# Nanobody variants against a DUF1433 domain-containing protein

The target was a DUF1433 domain-containing protein from the Bacillus cereus group, and the binder was a nanobody. Everything below is computed, not measured: a structure prediction model's interface score, not a laboratory assay, determined whether each variant counted as better or worse.

Target sequence: MTIIIIFFIGWCKNENNKEEEIINKAKEETIQYFKKTEGIDVTITDHEFGPKDFQTISISGYVTNDKTKEFTASVQYANNYHIGSISTTKNLELKN

Starting nanobody: QVQLVESGGGLVQAGGSLRLSCAASGYISGIYETGWFRQAPGKEREGVAAMNPGGNDTLYADSVKGRFTISRDKGKNTVYLQMDSLKPEDTATYYCAARVRIRLGRFTYQWGQGTQVTVSS

This is the structural model for those sequences.
Amino acid sequence: MTIIIIFFIGWCKNENNKEEEIINKAKEETIQYFKKTEGIDVTITDHEFGPKDFQTISISGYVTNDKTKEFTASVQYANNYHIGSISTTKNLELKN
Amino acid sequence: QVQLVESGGGLVQAGGSLRLSCAASGYISGIYETGWFRQAPGKEREGVAAMNPGGNDTLYADSVKGRFTISRDKGKNTVYLQMDSLKPEDTATYYCAARVRIRLGRFTYQWGQGTQVTVSS
Repeated sequence: MTIIIIFFIGWCKNENNKEEEIINKAKEETIQYFKKTEGIDVTITDHEFGPKDFQTISISGYVTNDKTKEFTASVQYANNYHIGSISTTKNLELKN
Repeated sequence: QVQLVESGGGLVQAGGSLRLSCAASGYISGIYETGWFRQAPGKEREGVAAMNPGGNDTLYADSVKGRFTISRDKGKNTVYLQMDSLKPEDTATYYCAARVRIRLGRFTYQWGQGTQVTVSS
């Protein structure tokens, strides 16, 4: 009984760890992208995995201290976490 | 609401080419991503290709890389799928889809009615 429970807990943790690693890395890469490319500090608020065939995750958030300036970045987690498309509210204009 | 109208499907011999078009209208400023999906009878719908509104970032399924090219017409809110080196396995109903942001971190798909592509051997 105990061994079976430990096995299932380990299996569930392994799957959650993989998804959580993608989410956390995508969030980190998004923050670094805005800081290095745009000179902007951002706060992440949400994520959503895209279609499995595209291997992307959407990372959403806002400019730190200005919640009216929102963005969503598409992160290609199977392509070295390349930041693809970025959508913003009209009041958030990106240099690049 | 976004409306999507596909065109360009048809019957073609293996090795041939087709070009699909997807014209978008309505609330197009809400579109985050436009792309193509396909579904063959008895199979799950699968992603084929997608691109952002600016046209400078593209995604492809592994099964179509090097054969299919997604592109857009900046002035007409139209996305294209150029399909070259077609195989019988590409036979499917092809759907245009737009991923539209409905609120922070949440998206919904708006779908076209689909266009049939049949590749004969």

Numbering is sequential along each chain. In the modelled complex, all three CDR loops and part of the nanobody framework met the target. In CDR1, Tyr32 packed on target residues Thr72 and Ser87, and its side chain hydrogen bonded to the backbone of Ser74. In CDR2, Ala50 packed on Phe54, Asn52 on Ser85, and Leu59 on Phe54, Thr56 and Gln76, while Asp57 hydrogen bonded to Gln76. In CDR3, Arg99 and Arg101 formed salt bridges with Glu48 and Glu70, Leu104 packed on Thr45, and Phe107 packed on Thr72. From the framework, Phe37 packed on Pro51 and the backbone of Gly47 hydrogen bonded to Asp53. Glu46 was less comfortable, as it sat close to Asp53, which carries the same charge.

This design was the first parent sequence, the running best against which each variant was compared.

## 1. Positions 59, 99 and 101

The changes were leucine 59 to phenylalanine, arginine 99 to proline and arginine 101 to proline. Leu59 packed on target residues Phe54, Thr56 and Gln76. Arg99 paired with Glu48 and also hydrogen bonded to Ser58, while Arg101 paired with Glu70.

As for these three changes together, the binder was predicted to end up binding far worse, and the parent sequence stayed as it was. The model no longer placed the nanobody on the target with confidence, so there were no new contacts to read. A likely contributor was the pair of prolines, which removed two positive charges facing acidic residues and also restrict the backbone of a loop. The share owed to phenylalanine 59 could not be separated.

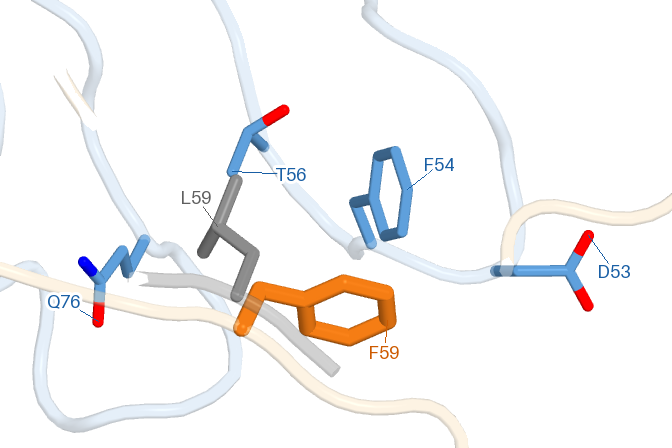
Leucine 59 to phenylalanine, with the old side chain in gray, the new one in orange and target residues Asp53, Phe54, Thr56 and Gln76 in blue, the variant laid onto the earlier design's pose. Dashes in these pictures mark polar contacts in a single prediction; the text follows the consensus of the predictions, so the two can differ.

## 2. Positions 32, 107 and 109

The changes were tyrosine 32 to arginine, phenylalanine 107 to proline and tyrosine 109 to arginine. Tyr32 packed on target Thr72 and Ser87 and hydrogen bonded to the backbone of Ser74. Phe107, in CDR3, packed on Thr72, and Tyr109 made only marginal contact with Pro51.

In terms of binding, this combination was predicted to be a long step backward from the parent sequence, which was kept. The modelled complex lost its defined arrangement. Proline 107 could not offer the aromatic surface that had rested on Thr72, which may have mattered, but the two new arginines arrived at the same time.

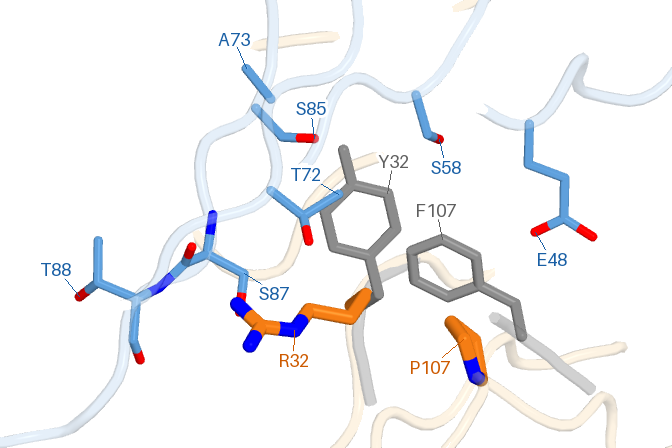
Tyrosine 32 to arginine and phenylalanine 107 to proline, near target residues Glu48, Ser58, Thr72, Ala73, Ser85, Ser87 and Thr88, the variant laid onto the earlier design's pose.

## 3. Positions 32, 57 and 58

The changes were tyrosine 32 to glutamate, aspartate 57 to glutamine and threonine 58 to glutamine. Tyr32 had the contacts with Thr72, Ser74 and Ser87 already described. Asp57, in CDR2, hydrogen bonded to the Gln76 side chain and to the backbone of Ser85, and packed on Gly84. Thr58 had no steady contact with the target.

Adding these changes to the binder was expected to make binding much weaker, so the parent sequence was unchanged. No dependable placement on the target emerged. One plausible cause was glutamate 32, which put a negative charge where an uncharged side chain had met threonine and serine. The glutamines could also have contributed.

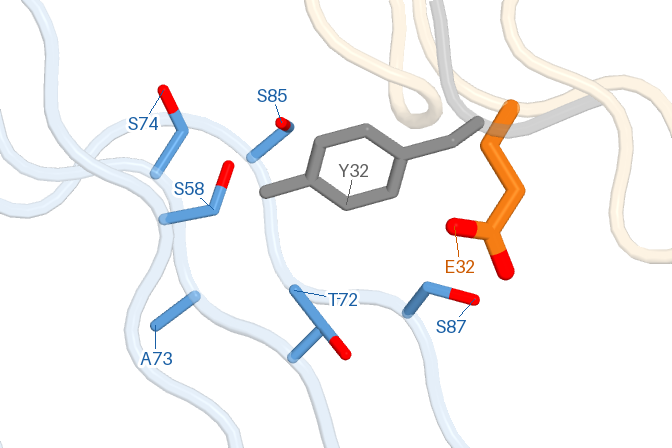
Tyrosine 32 to glutamate, near target residues Ser58, Thr72, Ala73, Ser74, Ser85 and Ser87, the variant laid onto the earlier design's pose.

## 4. Positions 59 and 107

The changes were leucine 59 to tyrosine and phenylalanine 107 to tyrosine. Leu59 packed on target Phe54, Thr56 and Gln76, and Phe107 packed on Thr72.

As for this pair, the binder was predicted to end up binding far worse, and neither change was carried forward. The model lost confidence in how the proteins met. Both tyrosines brought a polar hydroxyl to a spot where a purely hydrophobic side chain had packed, a possible reason, though the pair does not show which position was the more sensitive.

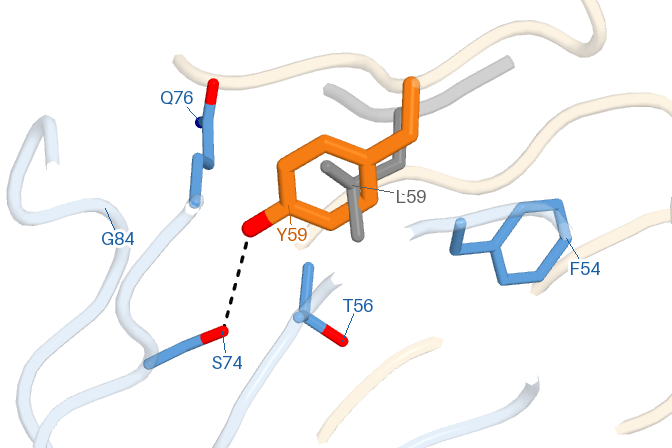
Leucine 59 to tyrosine, near target residues Phe54, Thr56, Ser74, Gln76 and Gly84.

## 5. Positions 32 and 105

The changes were tyrosine 32 to serine and glycine 105 to serine. Tyr32 still packed on target Thr72 and Ser87 and bonded to the backbone of Ser74. Gly105, in CDR3, lay at the edge of contact with Asp46, Glu48 and Ser60.

In terms of binding, this variant was predicted to be a step backward from the parent sequence, which was retained. The complex could still be modelled, but serine 32 made no steady contact with the target, and serine 105 only grazed Ser60. Serine 32 was probably too short to replace what tyrosine had reached.

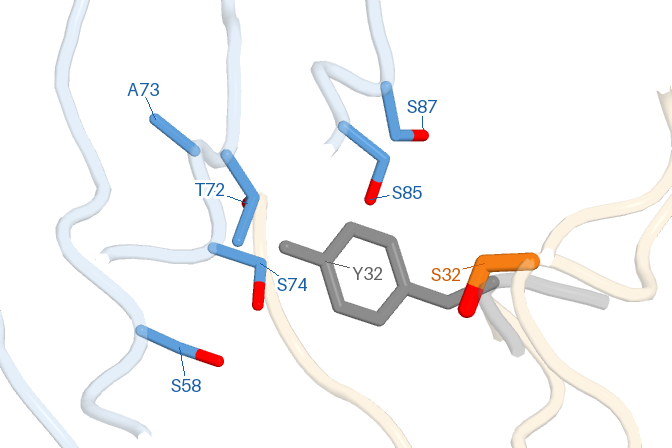
Tyrosine 32 to serine, near target residues Ser58, Thr72, Ala73, Ser74, Ser85 and Ser87.

## 6. Positions 106, 107 and 109

The changes were arginine 106 to threonine, phenylalanine 107 to tyrosine and tyrosine 109 to glutamine. Arg106 had slight contact with target Asp46 and Glu48, Phe107 packed on Thr72, and Tyr109 lightly met Pro51.

Adding these changes was predicted to make binding much weaker, and the parent sequence stood. Again the interface could not be modelled reliably. Threonine 106 removed a positive charge near two acidic residues, which may have hurt, but tyrosine 107 and glutamine 109 are equally open to suspicion.

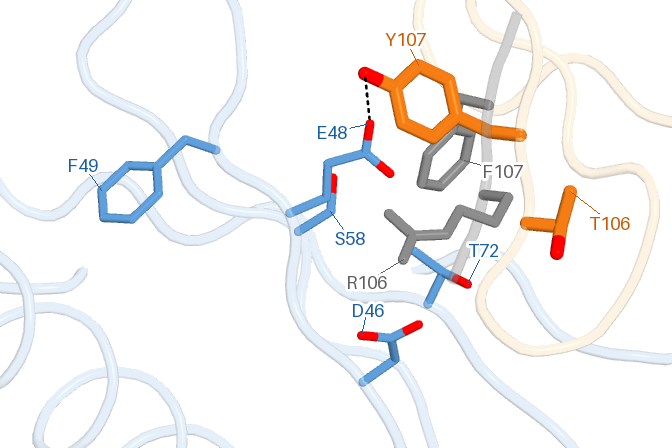
Arginine 106 to threonine and phenylalanine 107 to tyrosine, near target residues Asp46, Glu48, Phe49, Ser58 and Thr72.

## 7. Position 59

The change was leucine 59 to arginine. Leu59 packed on target Phe54, Thr56 and Gln76 through its hydrophobic side chain.

As for leucine 59 to arginine, the binder was predicted to end up binding about as well as before, and leucine was kept in the parent sequence. Arginine 59 packed on the same residues and added hydrogen bonds to the Gln76 side chain and the Phe54 backbone. The contacts alone would suggest a gain; perhaps the cost of stripping water from a charged side chain offset them.

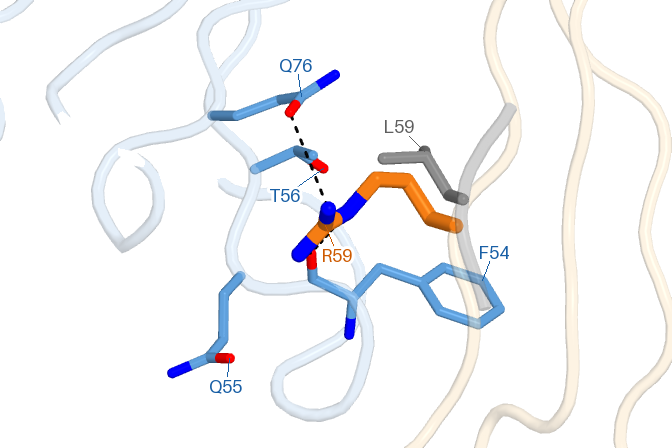
Leucine 59 to arginine, near target residues Phe54, Gln55, Thr56 and Gln76.

## 8. Positions 57 and 99

The changes were aspartate 57 to threonine and arginine 99 to glutamine. Asp57 hydrogen bonded to target Gln76 and the Ser85 backbone and packed on Gly84. Arg99 formed the salt bridge with Glu48 and a hydrogen bond to Ser58.

In terms of binding, the pair was predicted to fall far behind the parent sequence, which did not change. The model found no convincing arrangement for the complex. Glutamine is uncharged and could not form the salt bridge with Glu48, a reasonable partial explanation, although threonine 57 changed a second contact point.

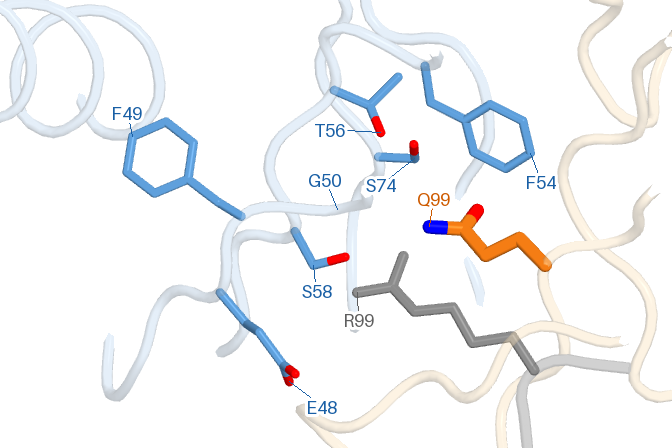
Arginine 99 to glutamine, near target residues Glu48, Phe49, Gly50, Phe54, Thr56, Ser58 and Ser74.

## 9. Positions 32 and 105

The changes were tyrosine 32 to valine and glycine 105 to leucine. Tyr32 touched target Thr72, Ser74 and Ser87, and Gly105 sat lightly beside Asp46, Glu48 and Ser60.

Adding both was expected to make binding much weaker, so neither entered the parent sequence. The predicted placement became unreliable. Valine's side chain cannot hydrogen bond, and leucine 105 put a bulky hydrophobic group beside polar and acidic residues; either mismatch could have contributed.

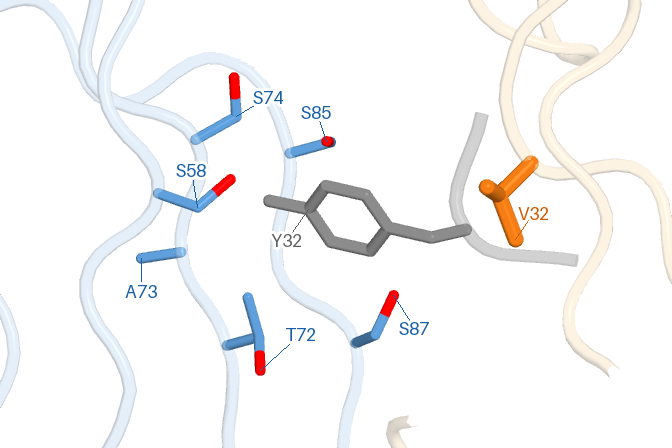
Tyrosine 32 to valine, near target residues Ser58, Thr72, Ala73, Ser74, Ser85 and Ser87.

## 10. Positions 57, 104 and 105

The changes were aspartate 57 to tyrosine, leucine 104 to methionine and glycine 105 to alanine. Asp57 touched target Gln76, Gly84 and Ser85, Leu104 packed on Thr45, and Gly105 made only fringe contact with Asp46, Glu48 and Ser60.

As for these changes together, the binder was predicted to end up binding better, and all three were carried into the parent sequence. Tyrosine 57 packed across Ser74, Gln76, Gly84 and Ser85 and hydrogen bonded to Ser74. Methionine 104 packed on Glu70 and Phe71, alanine 105 remained at the fringe, and the unchanged Arg101 gained a hydrogen bond to Ser87. The broad aromatic side chain at 57 probably helped, but the trio was never separated.

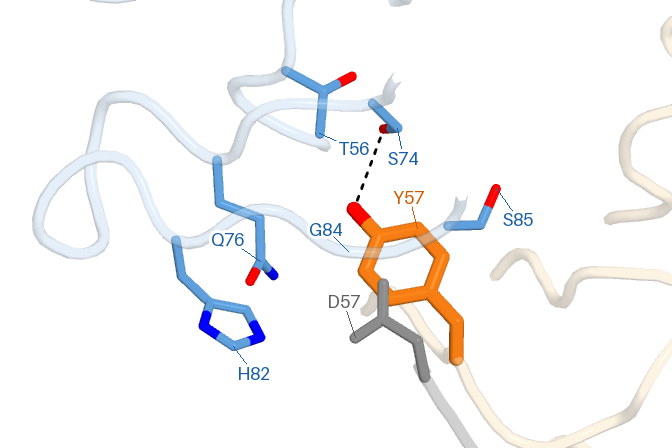
Aspartate 57 to tyrosine, near target residues Thr56, Ser74, Gln76, His82, Gly84 and Ser85.

## 11. Positions 101 and 103

The changes were arginine 101 to histidine and arginine 103 to threonine. In the updated parent sequence, Arg101 hydrogen bonded to target Ser87, while Arg103 had no steady contact.

In terms of binding, the pair was predicted to be an improvement over the parent sequence, and both changes were kept. Histidine 101 preserved the hydrogen bond to Ser87, and threonine 103 still touched nothing steadily. Nearby, Met104 now also packed on Ser87 and Thr88. That extra packing may account for the gain, though the credit cannot be divided between the two changes.

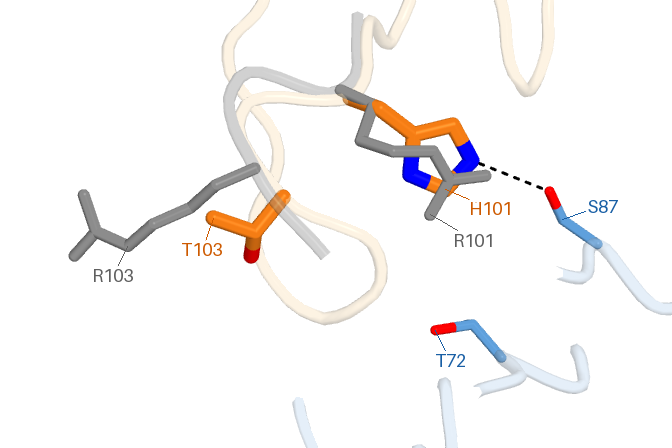
Arginine 101 to histidine and arginine 103 to threonine, near target residues Thr72 and Ser87.

## 12. Position 52

The change was asparagine 52 to glutamine. Asn52, in CDR2, made only light contact with target Ser85 in the current parent sequence.

Adding glutamine 52 to the binder was predicted to make binding weaker, and asparagine was retained. Yet glutamine both packed on Ser85 and hydrogen bonded to it. The contacts therefore do not explain the loss; a longer, more flexible side chain may have carried a cost that they do not show.

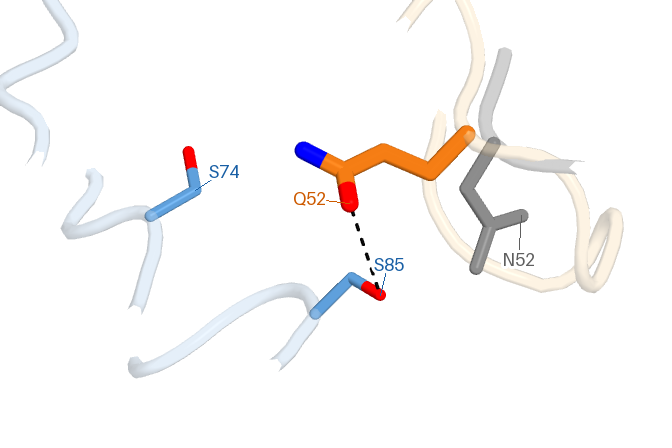
Asparagine 52 to glutamine, near target residues Ser74 and Ser85.

## 13. Positions 32 and 33

The changes were tyrosine 32 to arginine and glutamate 33 to serine. Tyr32 now packed on target Ser87 and hydrogen bonded to the Ser74 backbone, and Glu33 had a glancing contact with Ser74.

As for this pair, the binder was predicted to end up binding far worse, leaving the parent sequence intact. The complex no longer had a trustworthy modelled geometry. Arginine 32 introduced a long, charged side chain into a site lined by small polar residues, a possible cause, with serine 33 a second unknown.

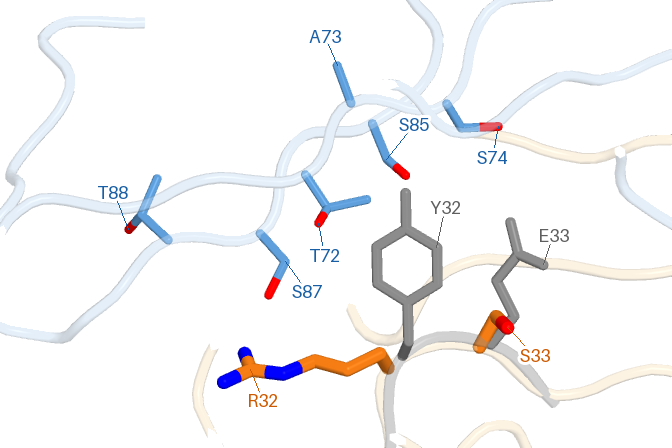
Tyrosine 32 to arginine and glutamate 33 to serine, near target residues Thr72, Ala73, Ser74, Ser85, Ser87 and Thr88, the variant laid onto the earlier design's pose.

## 14. Positions 32 and 57

The changes were tyrosine 32 to glutamine and tyrosine 57 to asparagine. Tyr32 met target Ser74 and Ser87. Tyr57 packed on Ser74, Gln76, Gly84 and Ser85 and hydrogen bonded to Ser74.

In terms of binding, this variant was predicted to be a large step backward from the parent sequence, which kept both tyrosines. The model could not settle the nanobody on its site. Asparagine 57 lacked the aromatic surface that had covered this patch, a likely factor, but glutamine 32 may have added to the loss.

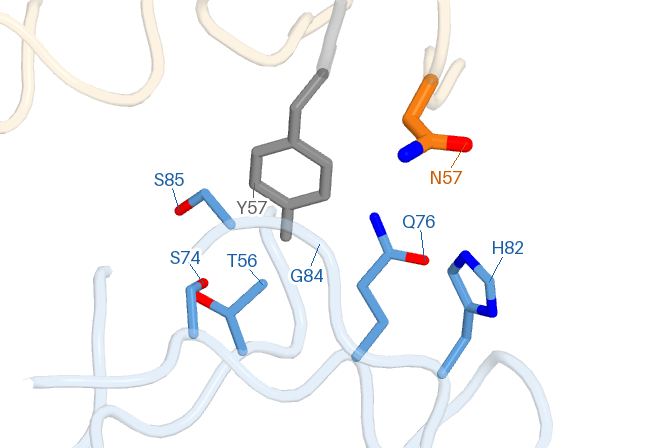
Tyrosine 57 to asparagine, near target residues Thr56, Ser74, Gln76, His82, Gly84 and Ser85.

## 15. Position 32

The change was tyrosine 32 to asparagine. Tyr32 packed on target Ser87, and its side chain hydrogen bonded to the Ser74 backbone.

Adding asparagine 32 to the binder was predicted to make binding tighter, and the change was carried forward. Asparagine hydrogen bonded to Ser87. Elsewhere, the salt bridge from Arg99 to Glu48 and the hydrogen bond from His101 to Ser87 were lost. On contacts alone this looked like a poor exchange, so the gain remains largely unexplained; a compact polar side chain may simply have suited the serine-rich surroundings.

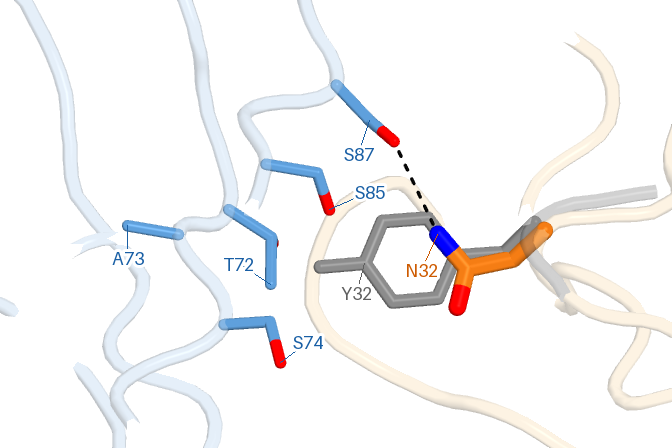
Tyrosine 32 to asparagine, near target residues Thr72, Ala73, Ser74, Ser85 and Ser87.

## 16. Positions 32, 50 and 109

The changes were asparagine 32 to serine, alanine 50 to aspartate and tyrosine 109 to lysine. Asn32 hydrogen bonded to target Ser87, Ala50 packed on Phe54, and Tyr109 brushed Pro51.

As for these three changes, the binder was predicted to end up binding far worse, and the parent sequence was preserved. No stable picture of the interface remained. Aspartate 50 placed a negative charge against the hydrophobic ring of Phe54, a plausible source of trouble, though the other two changes were not tested apart from it.

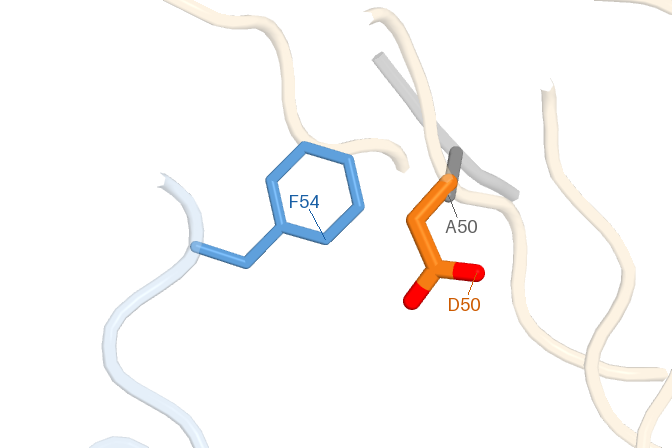
Alanine 50 to aspartate, near target residue Phe54.

## 17. Positions 30, 101 and 104

The changes were glycine 30 to serine, histidine 101 to arginine and methionine 104 to phenylalanine. Gly30 had no steady target contact, and His101 only skimmed Ser87. Met104 packed on Glu70, Phe71, Ser87, Thr88 and Thr89, and its backbone hydrogen bonded to Thr72.

In terms of binding, the combination was predicted to be far inferior to the parent sequence, which remained in place. The modelled docking lost its certainty. Phenylalanine is more rigid than methionine and may have fitted this varied surface poorly, but the other changes prevent a firm assignment.

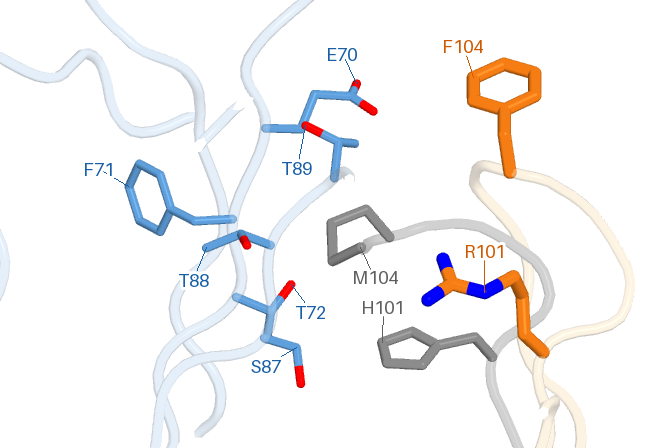
Histidine 101 to arginine and methionine 104 to phenylalanine, near target residues Glu70, Phe71, Thr72, Ser87, Thr88 and Thr89, the variant laid onto the earlier design's pose.

## The final design and what this target wants

The overall best was the parent sequence left by the change to asparagine 32. It also carried tyrosine 57, histidine 101, threonine 103, methionine 104 and alanine 105, and was predicted to bind far better than the starting design.

Final nanobody: QVQLVESGGGLVQAGGSLRLSCAASGYISGINETGWFRQAPGKEREGVAAMNPGGNYTLYADSVKGRFTISRDKGKNTVYLQMDSLKPEDTATYYCAARVHITMARFTYQWGQGTQVTVSS

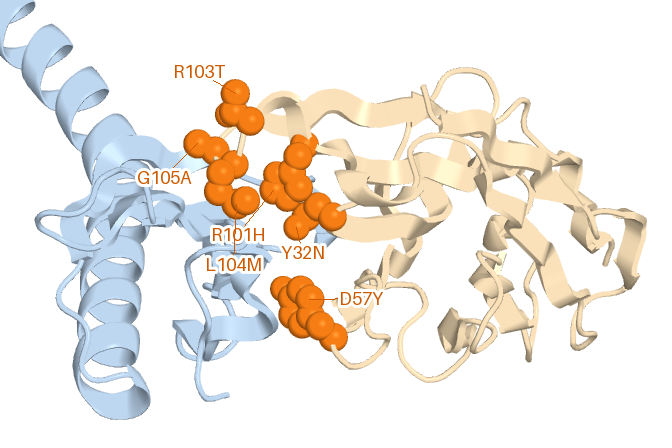
The whole final complex, with the target in pale blue, the binder in pale orange and the side chains that differ from the start as orange spheres.

The predictions favor a binder that covers the strand surface around target Ser74, Gln76, Gly84 and Ser85 with a broad aromatic side chain at position 57. Tyrosine arrived there alongside other changes, so its own share is uncertain. At position 104, flexible, hydrophobic methionine reached Glu70, Phe71 and Ser87 through Thr89; phenylalanine appeared only in a combination that failed. Position 105 seems to want something small: alanine was in a successful group, while serine and leucine were in losing ones.

Position 32 gave the clearest single-residue gain, with asparagine favored over tyrosine. Charged, shorter or purely hydrophobic replacements there occurred only in losing combinations, as did glutamine, so an amide alone is no guarantee. At position 52, asparagine was favored over glutamine despite glutamine's added contacts.

Around target Phe54, the predictions favor keeping alanine 50 and either leucine or arginine at 59, while aromatic residues at 59 remain doubtful. Phenylalanine 107, packed on Thr72, is best left alone, since every combination that altered it lost badly. Arginine 99 also deserves caution: both combinations that removed it failed, yet the final design kept its hydrogen bond to Ser58 without the salt bridge to Glu48. Arginine 101, by contrast, could give way to histidine. More broadly, the predictions advise against prolines in CDR3, negative charge beside Phe54, and judging a change by its contacts alone.